Scientist: The target is a cyclic nucleotide-binding domain-containing protein, or possibly one domain of it, and the binder is a nanobody.

Target sequence: MDLLEIFSDSEDLVDFPAGSVIITEGQEGDLMYVVMDGEAVISLKEKELATAGPGEIIGEMALINSEIRSATVTARTDCTLAQIDQKSFESLLRYVPDFSMHVMNVLANRLQTAYDLIE

Starting nanobody: EVQLVESGGGVVQPGGSLRLSCAASGFTFSYGLMSWVRQAPGKGPEWVSSILTINGLKLYADSVKGRFTISRDNSKNTLYLQMNSLRPEDTALYYCARDTTVGEPIPSGYSSQGTLVTVSS

Computed backbone of the complex, before any changes:
Amino acid sequence: MDLLEIFSDSEDLVDFPAGSVIITEGQEGDLMYVVMDGEAVISLKEKELATAGPGEIIGEMALINSEIRSATVTARTDCTLAQIDQKSFESLLRYVPDFSMHVMNVLANRLQTAYDLIE
Amino acid sequence: EVQLVESGGGVVQPGGSLRLSCAASGFTFSYGLMSWVRQAPGKGPEWVSSILTINGLKLYADSVKGRFTISRDNSKNTLYLQMNSLRPEDTALYYCARDTTVGEPIPSGYSSQGTLVTVSS
């Protein structure tokens, strides 16, 4: 199962219009999101690091490591996102192994992209 | 004491519908994972569907997607399975389970009484 299938019937969808800021670097955060539709840009200190499209996650680092946002995320297009709070995240990790695998795959791909930027 | 009591099974023709219920007690129903699992005659248990009761996130086996709908009512500690477009291969003993891993069958030796669904002409 992929994240679009897993969250296809989510009760916690939220919309962000194009250009709006979803996550601001340096602020405290307690939510992560799955992009259900649209495209978001992940940046740090005004440098674009990655994009996130349908089936991809944003904001997970605050739930994994600390409560501090490690990057800014801005909606490039109108976005529909599934929201995941800490308790839901913990339940997903405990009970839904496919969710855990998808999170790890996304992080691995973003790490590889970051390596490519270093050259 | 944890109790799970299934109901709503019966005999139905192919293409028909049934709604199963699972009354739960003895644990915090509004947090965790609740699942429907079925066991056809002569086969092992098969995961059907799960719901995270805290947020209502729903997951389905490929064999039932689009035909079955899982739901819950946290105020009544009750899990439901709406089964539509039933097929003969859906014939099984259906039971609910708590704290199972999605996509994994219930380990041997874990079982409630269940509710029997028979789909036949």
């Amino acid at each position: 199962m992929d994240l679009l299938e897993i969250f296809s019937d989510s009760e916690d969808l939220v919309d962000f219009p194009a250009g709006s800021v979803i996550i601001t670097e340096g602020q405290e955060g307690d939510l992560m999101y799955v992009v259900m539709d649209g495209e978001a840009v992940i940046s740090l200190k005004e440098k674009e690091l990655a994009t996130a499209g349908p089936g991809e996650i944003i904001g997970e680092m605050a739930l994994i490591n600390s409560e501090i946002r490690s990057a800014t995320v801005t909606a490039r297009t109108d976005c529909t996102l599934a929201q995941i709070d800490q308790k839901s995240f913990e339940s997903l990790l405990r009970y839904v192994p496919d969710f855990s695998m998808h999170v790890m795959n996304v992080l691995a791909n973003r790490l590889q992209t970051a390596y490519d930027l270093i050259e | 004491e944890v109790q799970l009591v299934e109901s709503g099974g019966g005999v139905v023709q192919p293409g028909g519908s049934l709604r199963l219920s699972c009354a739960a007690s003895g644990f915090t129903f509004s947090y965790g994972l609740m699942s429907w699992v079925r066991q056809a005659p002569g086969k092992g248990p098969e995961w059907v569907s799960s719901i995270l009761t805290i947020n209502g996130l729903k997951l389905y086996a490929d064999s039932v997607k689009g035909r079955f709908t899982i739901s819950r009512d946290n105020s009544k500690n009750t899990l439901y399975l709406q089964m539509n477009s039933l097929r003969p291969e859906d014939t099984a003993l259906y039971y609910c389970a708590r704290d199972t891993t999605v996509g994994e069958p219930i380990p041997s030796g874990y079982s409630s009484q269940g509710t029997l669904v028979t789909v036949s002409s």

Where is the site?

Colleague: It is largely helical. Numbering sequentially along each chain, without an antibody scheme, binder Leu33, Leu52, Leu57 and Leu59 cover a hydrophobic patch that includes target Ile6, Phe7, Leu92 and Tyr95. All structures and binding effects here are computed, and only experiments could confirm them.

Scientist: What happens to the binder with valine in place of Gly32, asparagine in place of Leu33 and histidine in place of Gly56?

Colleague: Predicted affinity falls, and no reliable binding pose emerges. Leu33 originally rests against target Tyr95, while both glycines only graze the target. Added polarity or crowding could be responsible.

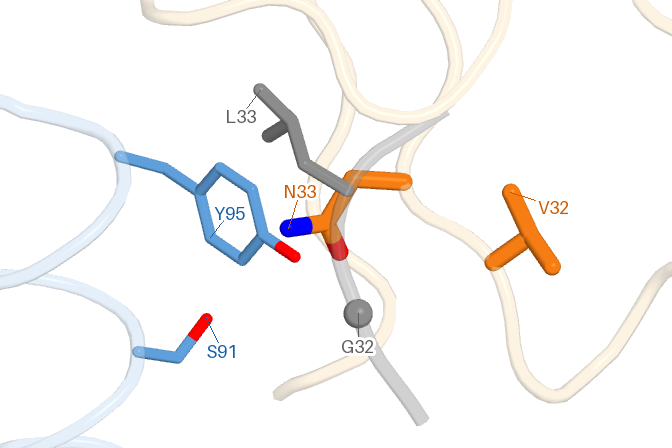
Asparagine in place of Leu33 and valine in place of Gly32 near target Ser91 and Tyr95, with old side chains gray, new ones orange and target residues blue. Only one of the repeated predictions is pictured each time, with dashes for its possible hydrogen bonds; the text follows the consensus of the predictions, so the two can differ.

Scientist: And methionine in place of Leu57, with leucine in place of Asp99?

Colleague: That is a poorer predicted binder, with an uncertain pose. Leucine cannot reproduce Asp99's hydrogen bond to target Tyr95, and methionine may fit differently against target Ile6, Phe7 and Leu92.

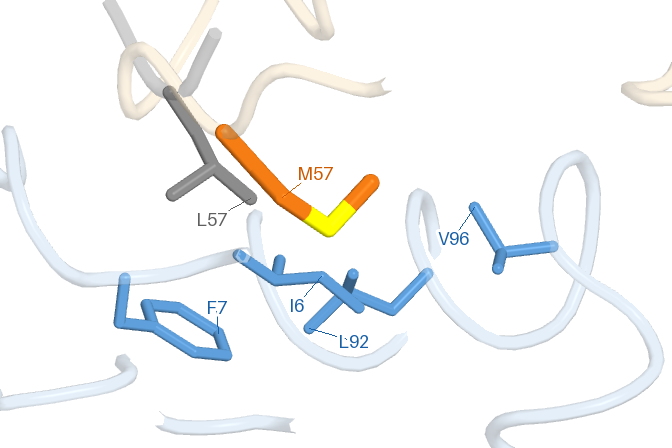
Methionine in place of Leu57, with target Ile6, Phe7 and Leu92.

Scientist: What about threonine in place of Leu52 and phenylalanine in place of both Leu57 and Asp99?

Colleague: Predicted affinity falls sharply, and the binder cannot be placed with confidence. Threonine offers target Leu92 and Tyr95 less hydrophobic surface, phenylalanine cannot supply the aspartate's hydrogen bond, and either ring might crowd the site.

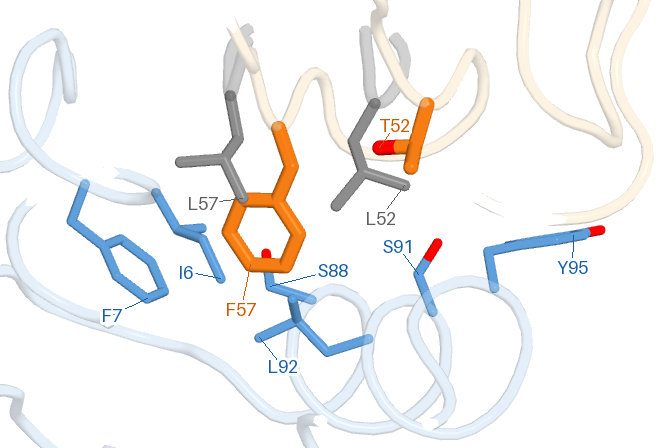
Phenylalanine in place of Leu57 and threonine in place of Leu52, with target Phe7, Leu92 and Tyr95.

Scientist: Suppose a step puts isoleucine in place of Leu57 and threonine in place of Lys58.

Colleague: Predicted affinity holds about level. Isoleucine keeps leucine's hydrophobic partners. Threonine adds a hydrogen bond to target Asp9, which lysine hardly reaches, without evident benefit. The starting design remains the running best.

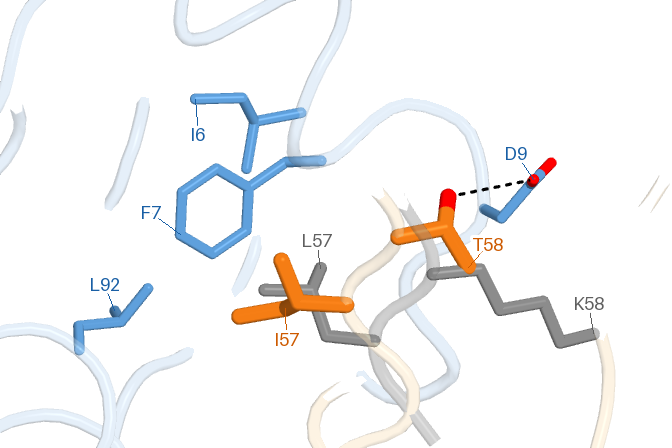
Isoleucine in place of Leu57 and threonine in place of Lys58, with target Ile6, Phe7 and Asp9.

Scientist: How about arginine in place of Asn55 and histidine in place of Leu57?

Colleague: Predicted affinity is essentially unchanged, so neither is kept. Position 55 trades a hydrogen bond with target Ser88 for salt bridges to target Asp12 and Asp85. Histidine still meets target Phe7, but exchanges Ile6 and Leu92 for hydrogen bonds to Ser10 and the Gln83 backbone. Binder Asp99 loses its hydrogen bond, so gains and losses may cancel.

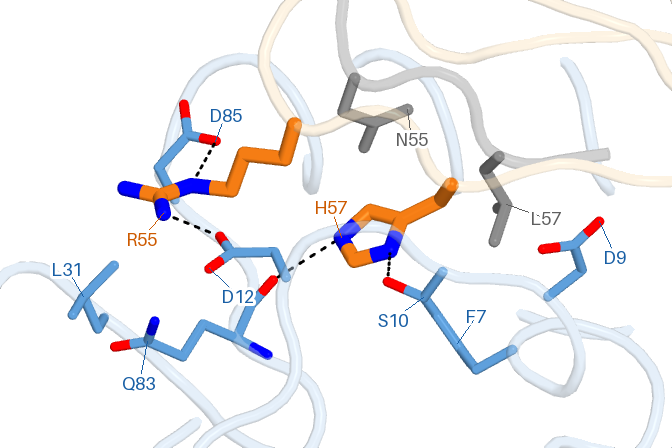
Histidine in place of Leu57 and arginine in place of Asn55, with target Phe7, Ser10, Asp12 and Asp85.

Scientist: And threonine in place of Leu52 together with histidine in place of Gly56?

Colleague: This is a much poorer predicted binder, lacking a dependable pose. Losing leucine against target Leu92 and Tyr95 is a plausible cause, though histidine may also be too large for glycine's space.

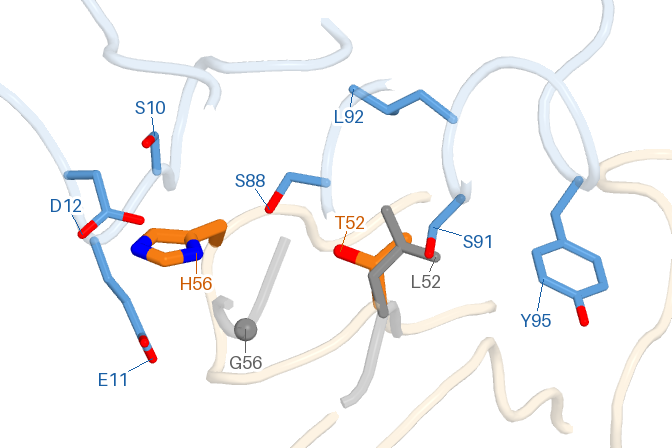
Histidine in place of Gly56 and threonine in place of Leu52, laid onto the earlier pose beside target Glu11, Leu92 and Tyr95.

Scientist: What does isoleucine in place of Leu57 do alongside arginine in place of Thr101?

Colleague: Predicted affinity rises, and both join the running best. Isoleucine lies against target Phe7 and Leu92. Arginine only brushes target Arg94, Tyr95 and Pro97, whereas threonine sits against Pro97, so the contacts do not explain the gain.

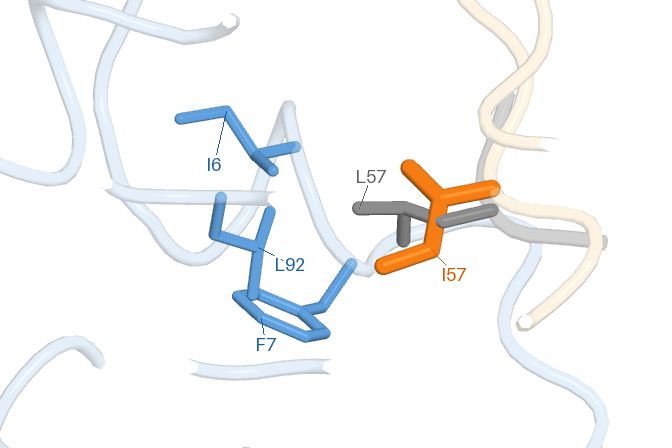
Isoleucine in place of Leu57, with target Ile6, Phe7 and Leu92.

Scientist: From there, what about glutamine in place of Asn55 and isoleucine in place of Val102?

Colleague: Predicted affinity falls steeply, leaving the pose unresolved. In the running best, Asn55 hydrogen-bonds to target Ser88, while Val102 touches target Val96 and bonds backbone to backbone with Tyr95. Each mutation adds just one carbon, which suggests a close fit at one or both positions.

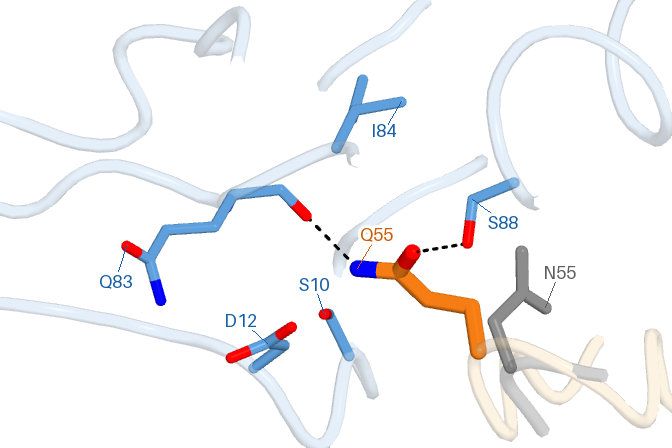
Glutamine in place of Asn55, with target Ser10, Asp12 and Ser88.

Scientist: And valine in place of Asp99, with isoleucine in place of Arg101?

Colleague: The pair makes a poorer predicted binder. Valine loses the hydrogen bond to target Tyr95 and scarcely reaches it, while isoleucine finds no lasting partner. Hydrophobic side chains probably offer little unless they actually meet the target.

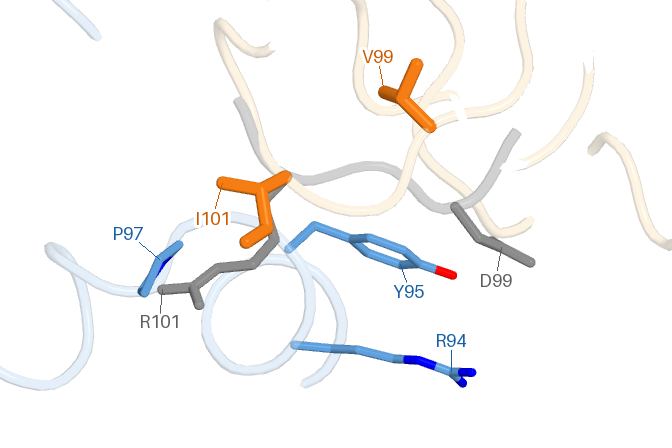
Valine in place of Asp99 and isoleucine in place of Arg101, with target Arg94, Tyr95 and Pro97.

Scientist: What comes of isoleucine in place of Leu33 and valine in place of Ile54?

Colleague: Predicted affinity hardly moves, and the running best stands. Position 33 still meets target Tyr95 and position 54 target Lys87, consistent with similar side chains doing similar jobs.

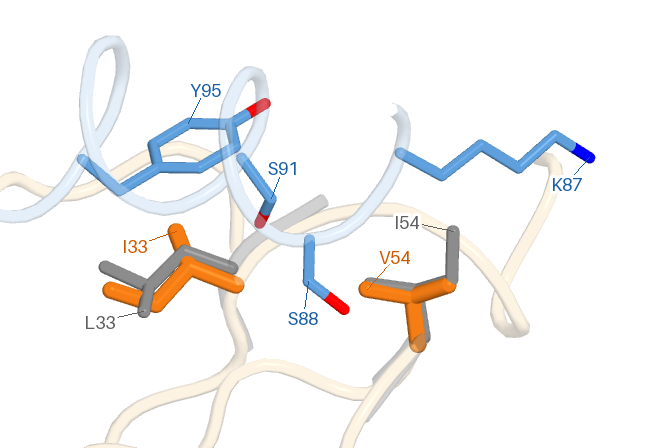
Valine in place of Ile54 and isoleucine in place of Leu33, with target Lys87 and Tyr95.

Scientist: Suppose valine in place of Ile54 comes with aspartate in place of Tyr31 and leucine in place of Thr100.

Colleague: That is a better predicted binder, and all three carry forward. Valine keeps target Lys87, positions 31 and 100 stay peripheral, and binder Arg101 gains a hydrogen bond to target Arg94's backbone. Aspartate may complement the positive target Lys87 and Arg94, but its contribution is not isolated.

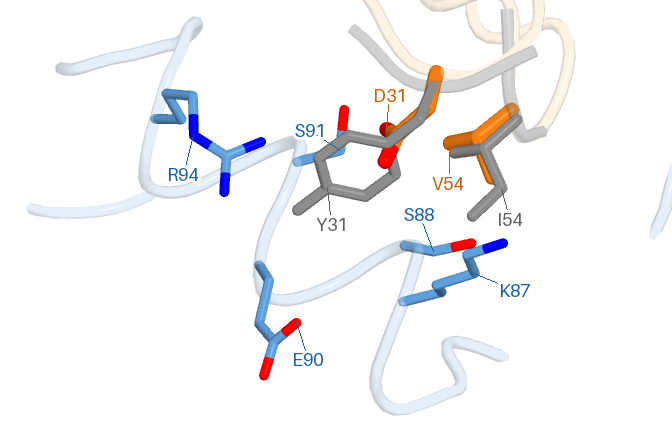
Valine in place of Ile54 and aspartate in place of Tyr31, with target Lys87, Ser91 and Arg94.

Scientist: What about valine in place of Leu33 and tyrosine in place of Leu59?

Colleague: Predicted affinity falls. Valine still reaches target Tyr95, and tyrosine keeps target Ile6 while exchanging Met1 for Val96. However, binder Ile57, Asp99 and Arg101 each lose an interaction, suggesting that the size changes disturb the surrounding fit.

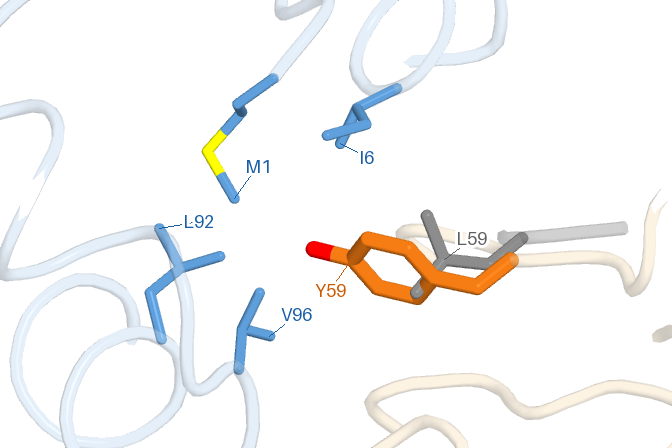
Tyrosine in place of Leu59, with target Met1, Ile6 and Val96.

Scientist: And asparagine in place of Leu52, with arginine in place of Asn55?

Colleague: It is a far poorer predicted binder, and the pose shifts. Arginine again pairs with target Asp12 and Asp85, but asparagine gives up leucine's packing against target Ser91, Leu92 and Tyr95. Since arginine is tolerated in an earlier combination, losing Leu52 seems the likelier cause.

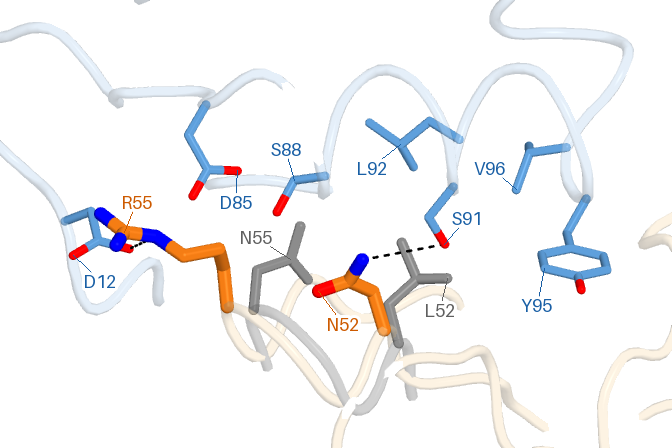
Arginine in place of Asn55 and asparagine in place of Leu52, with target Asp12, Asp85, Leu92 and Tyr95.

Scientist: Take tyrosine in place of Asn55, valine in place of Ile57 and asparagine in place of Arg101.

Colleague: Predicted affinity falls a long way. The binder shifts, with tyrosine taking over target Phe7 and Leu92 from position 57 and asparagine hydrogen-bonding to target Arg94 and Tyr95. Binder Leu52 loses target Ser91 and Tyr95, so the new bonds may come at the expense of central packing.

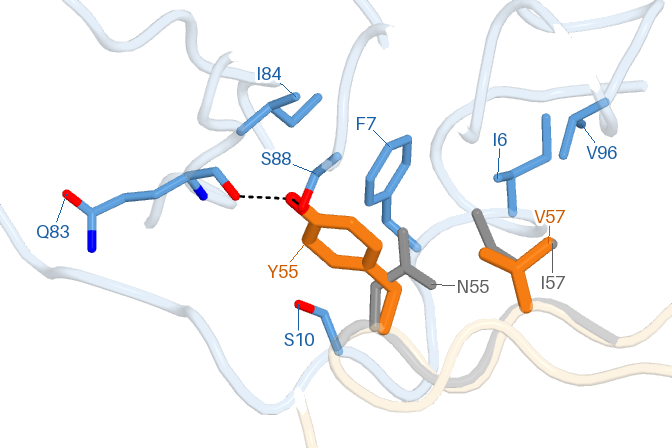
Tyrosine in place of Asn55 and valine in place of Ile57 near target Ile6, Phe7 and Ser88, with the old binder laid onto the new pose.

Scientist: What follows from leucine in place of Thr53 and alanine in place of Pro105?

Colleague: Predicted affinity rises, making this the running best. Neither position consistently touches the target before or after, so the effect is presumably indirect, perhaps through loop shape. Binder Val54 gains target Ser91 and binder Arg101 settles against target Tyr95 and Pro97, although binder Asn55 and Ile57 lose target Ser88 and Leu92, respectively.

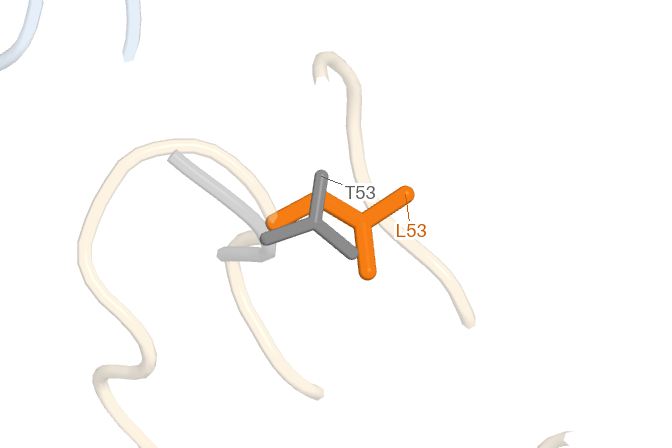
Leucine in place of Thr53, with no target residue near enough to draw.

Scientist: And glutamate in place of Asp31, with phenylalanine in place of Ile57?

Colleague: That step gives a much poorer predicted binder. Position 31 stays marginal, and phenylalanine adds target Leu92, while binder Val54 and Leu59 lose target Ser91 and Met1, respectively. The ring may displace its neighbours, but the contacts hardly explain so large a drop.

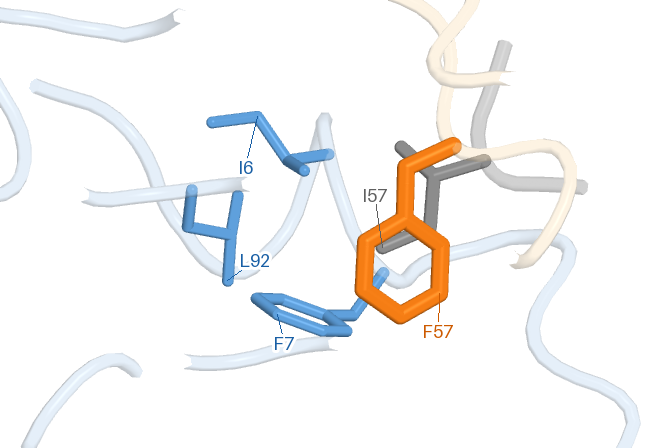
Phenylalanine in place of Ile57, with target Ile6, Phe7 and Leu92.

Scientist: What about aspartate in place of both Leu33 and Leu52, with isoleucine in place of Val54?

Colleague: Predicted affinity falls greatly, with no trustworthy pose. Isoleucine restores a residue tolerated earlier, so suspicion rests on the aspartates. Both leucines lie against target Tyr95, where burying negative charges would probably be costly.

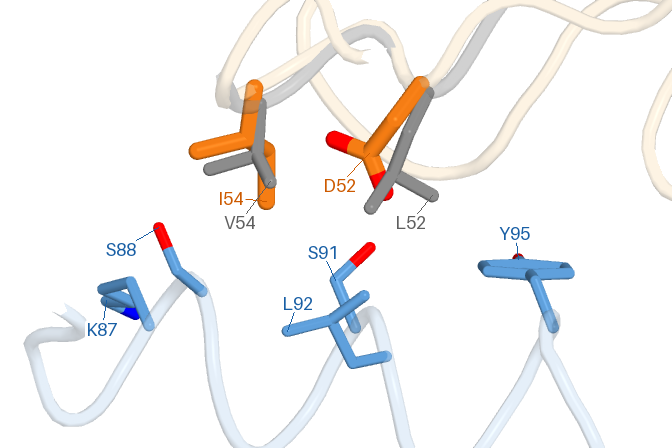
Aspartate in place of Leu52 and isoleucine in place of Val54, laid onto the earlier pose beside target Lys87, Leu92 and Tyr95.

Scientist: Which design comes out best overall?

Colleague: The one carrying Asp31, Leu53, Val54, Ile57, Leu100, Arg101 and Ala105. It is a far better predicted binder than the start, with moderate confidence in its modelled interface.

Its sequence: EVQLVESGGGVVQPGGSLRLSCAASGFTFSDGLMSWVRQAPGKGPEWVSSILLVNGIKLYADSVKGRFTISRDNSKNTLYLQMNSLRPEDTALYYCARDLRVGEAIPSGYSSQGTLVTVSS

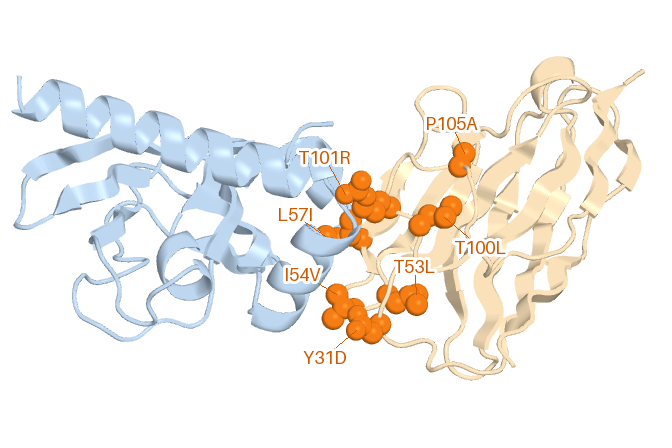
The final complex, with the target pale blue, the binder pale orange and side chains that differ from the start as orange spheres.

Scientist: So what does this target want from a binder?

Colleague: The predictions favor aliphatic side chains over its hydrophobic patch: binder Leu52 against target Leu92 and Tyr95, leucine or isoleucine at 33 against Tyr95 and at 57 against Ile6 and Phe7, and binder Leu59 against target Met1, Ile6 and Val96. Valine or isoleucine at 54 suits target Lys87. Binder Asp99 and the Val102 backbone hydrogen-bond to target Tyr95, binder Arg101 lies against it and Pro97, and binder Lys65 forms a salt bridge with target Glu5.

Because the mutations come in groups, individual preferences remain inferences. Still, the predictions favor avoiding polar residues at binder positions 33 and 52, hydrophobic replacements for Asp99, phenylalanine at 57, tyrosine at 59, and new polar bonds that come at the cost of packing around target Tyr95.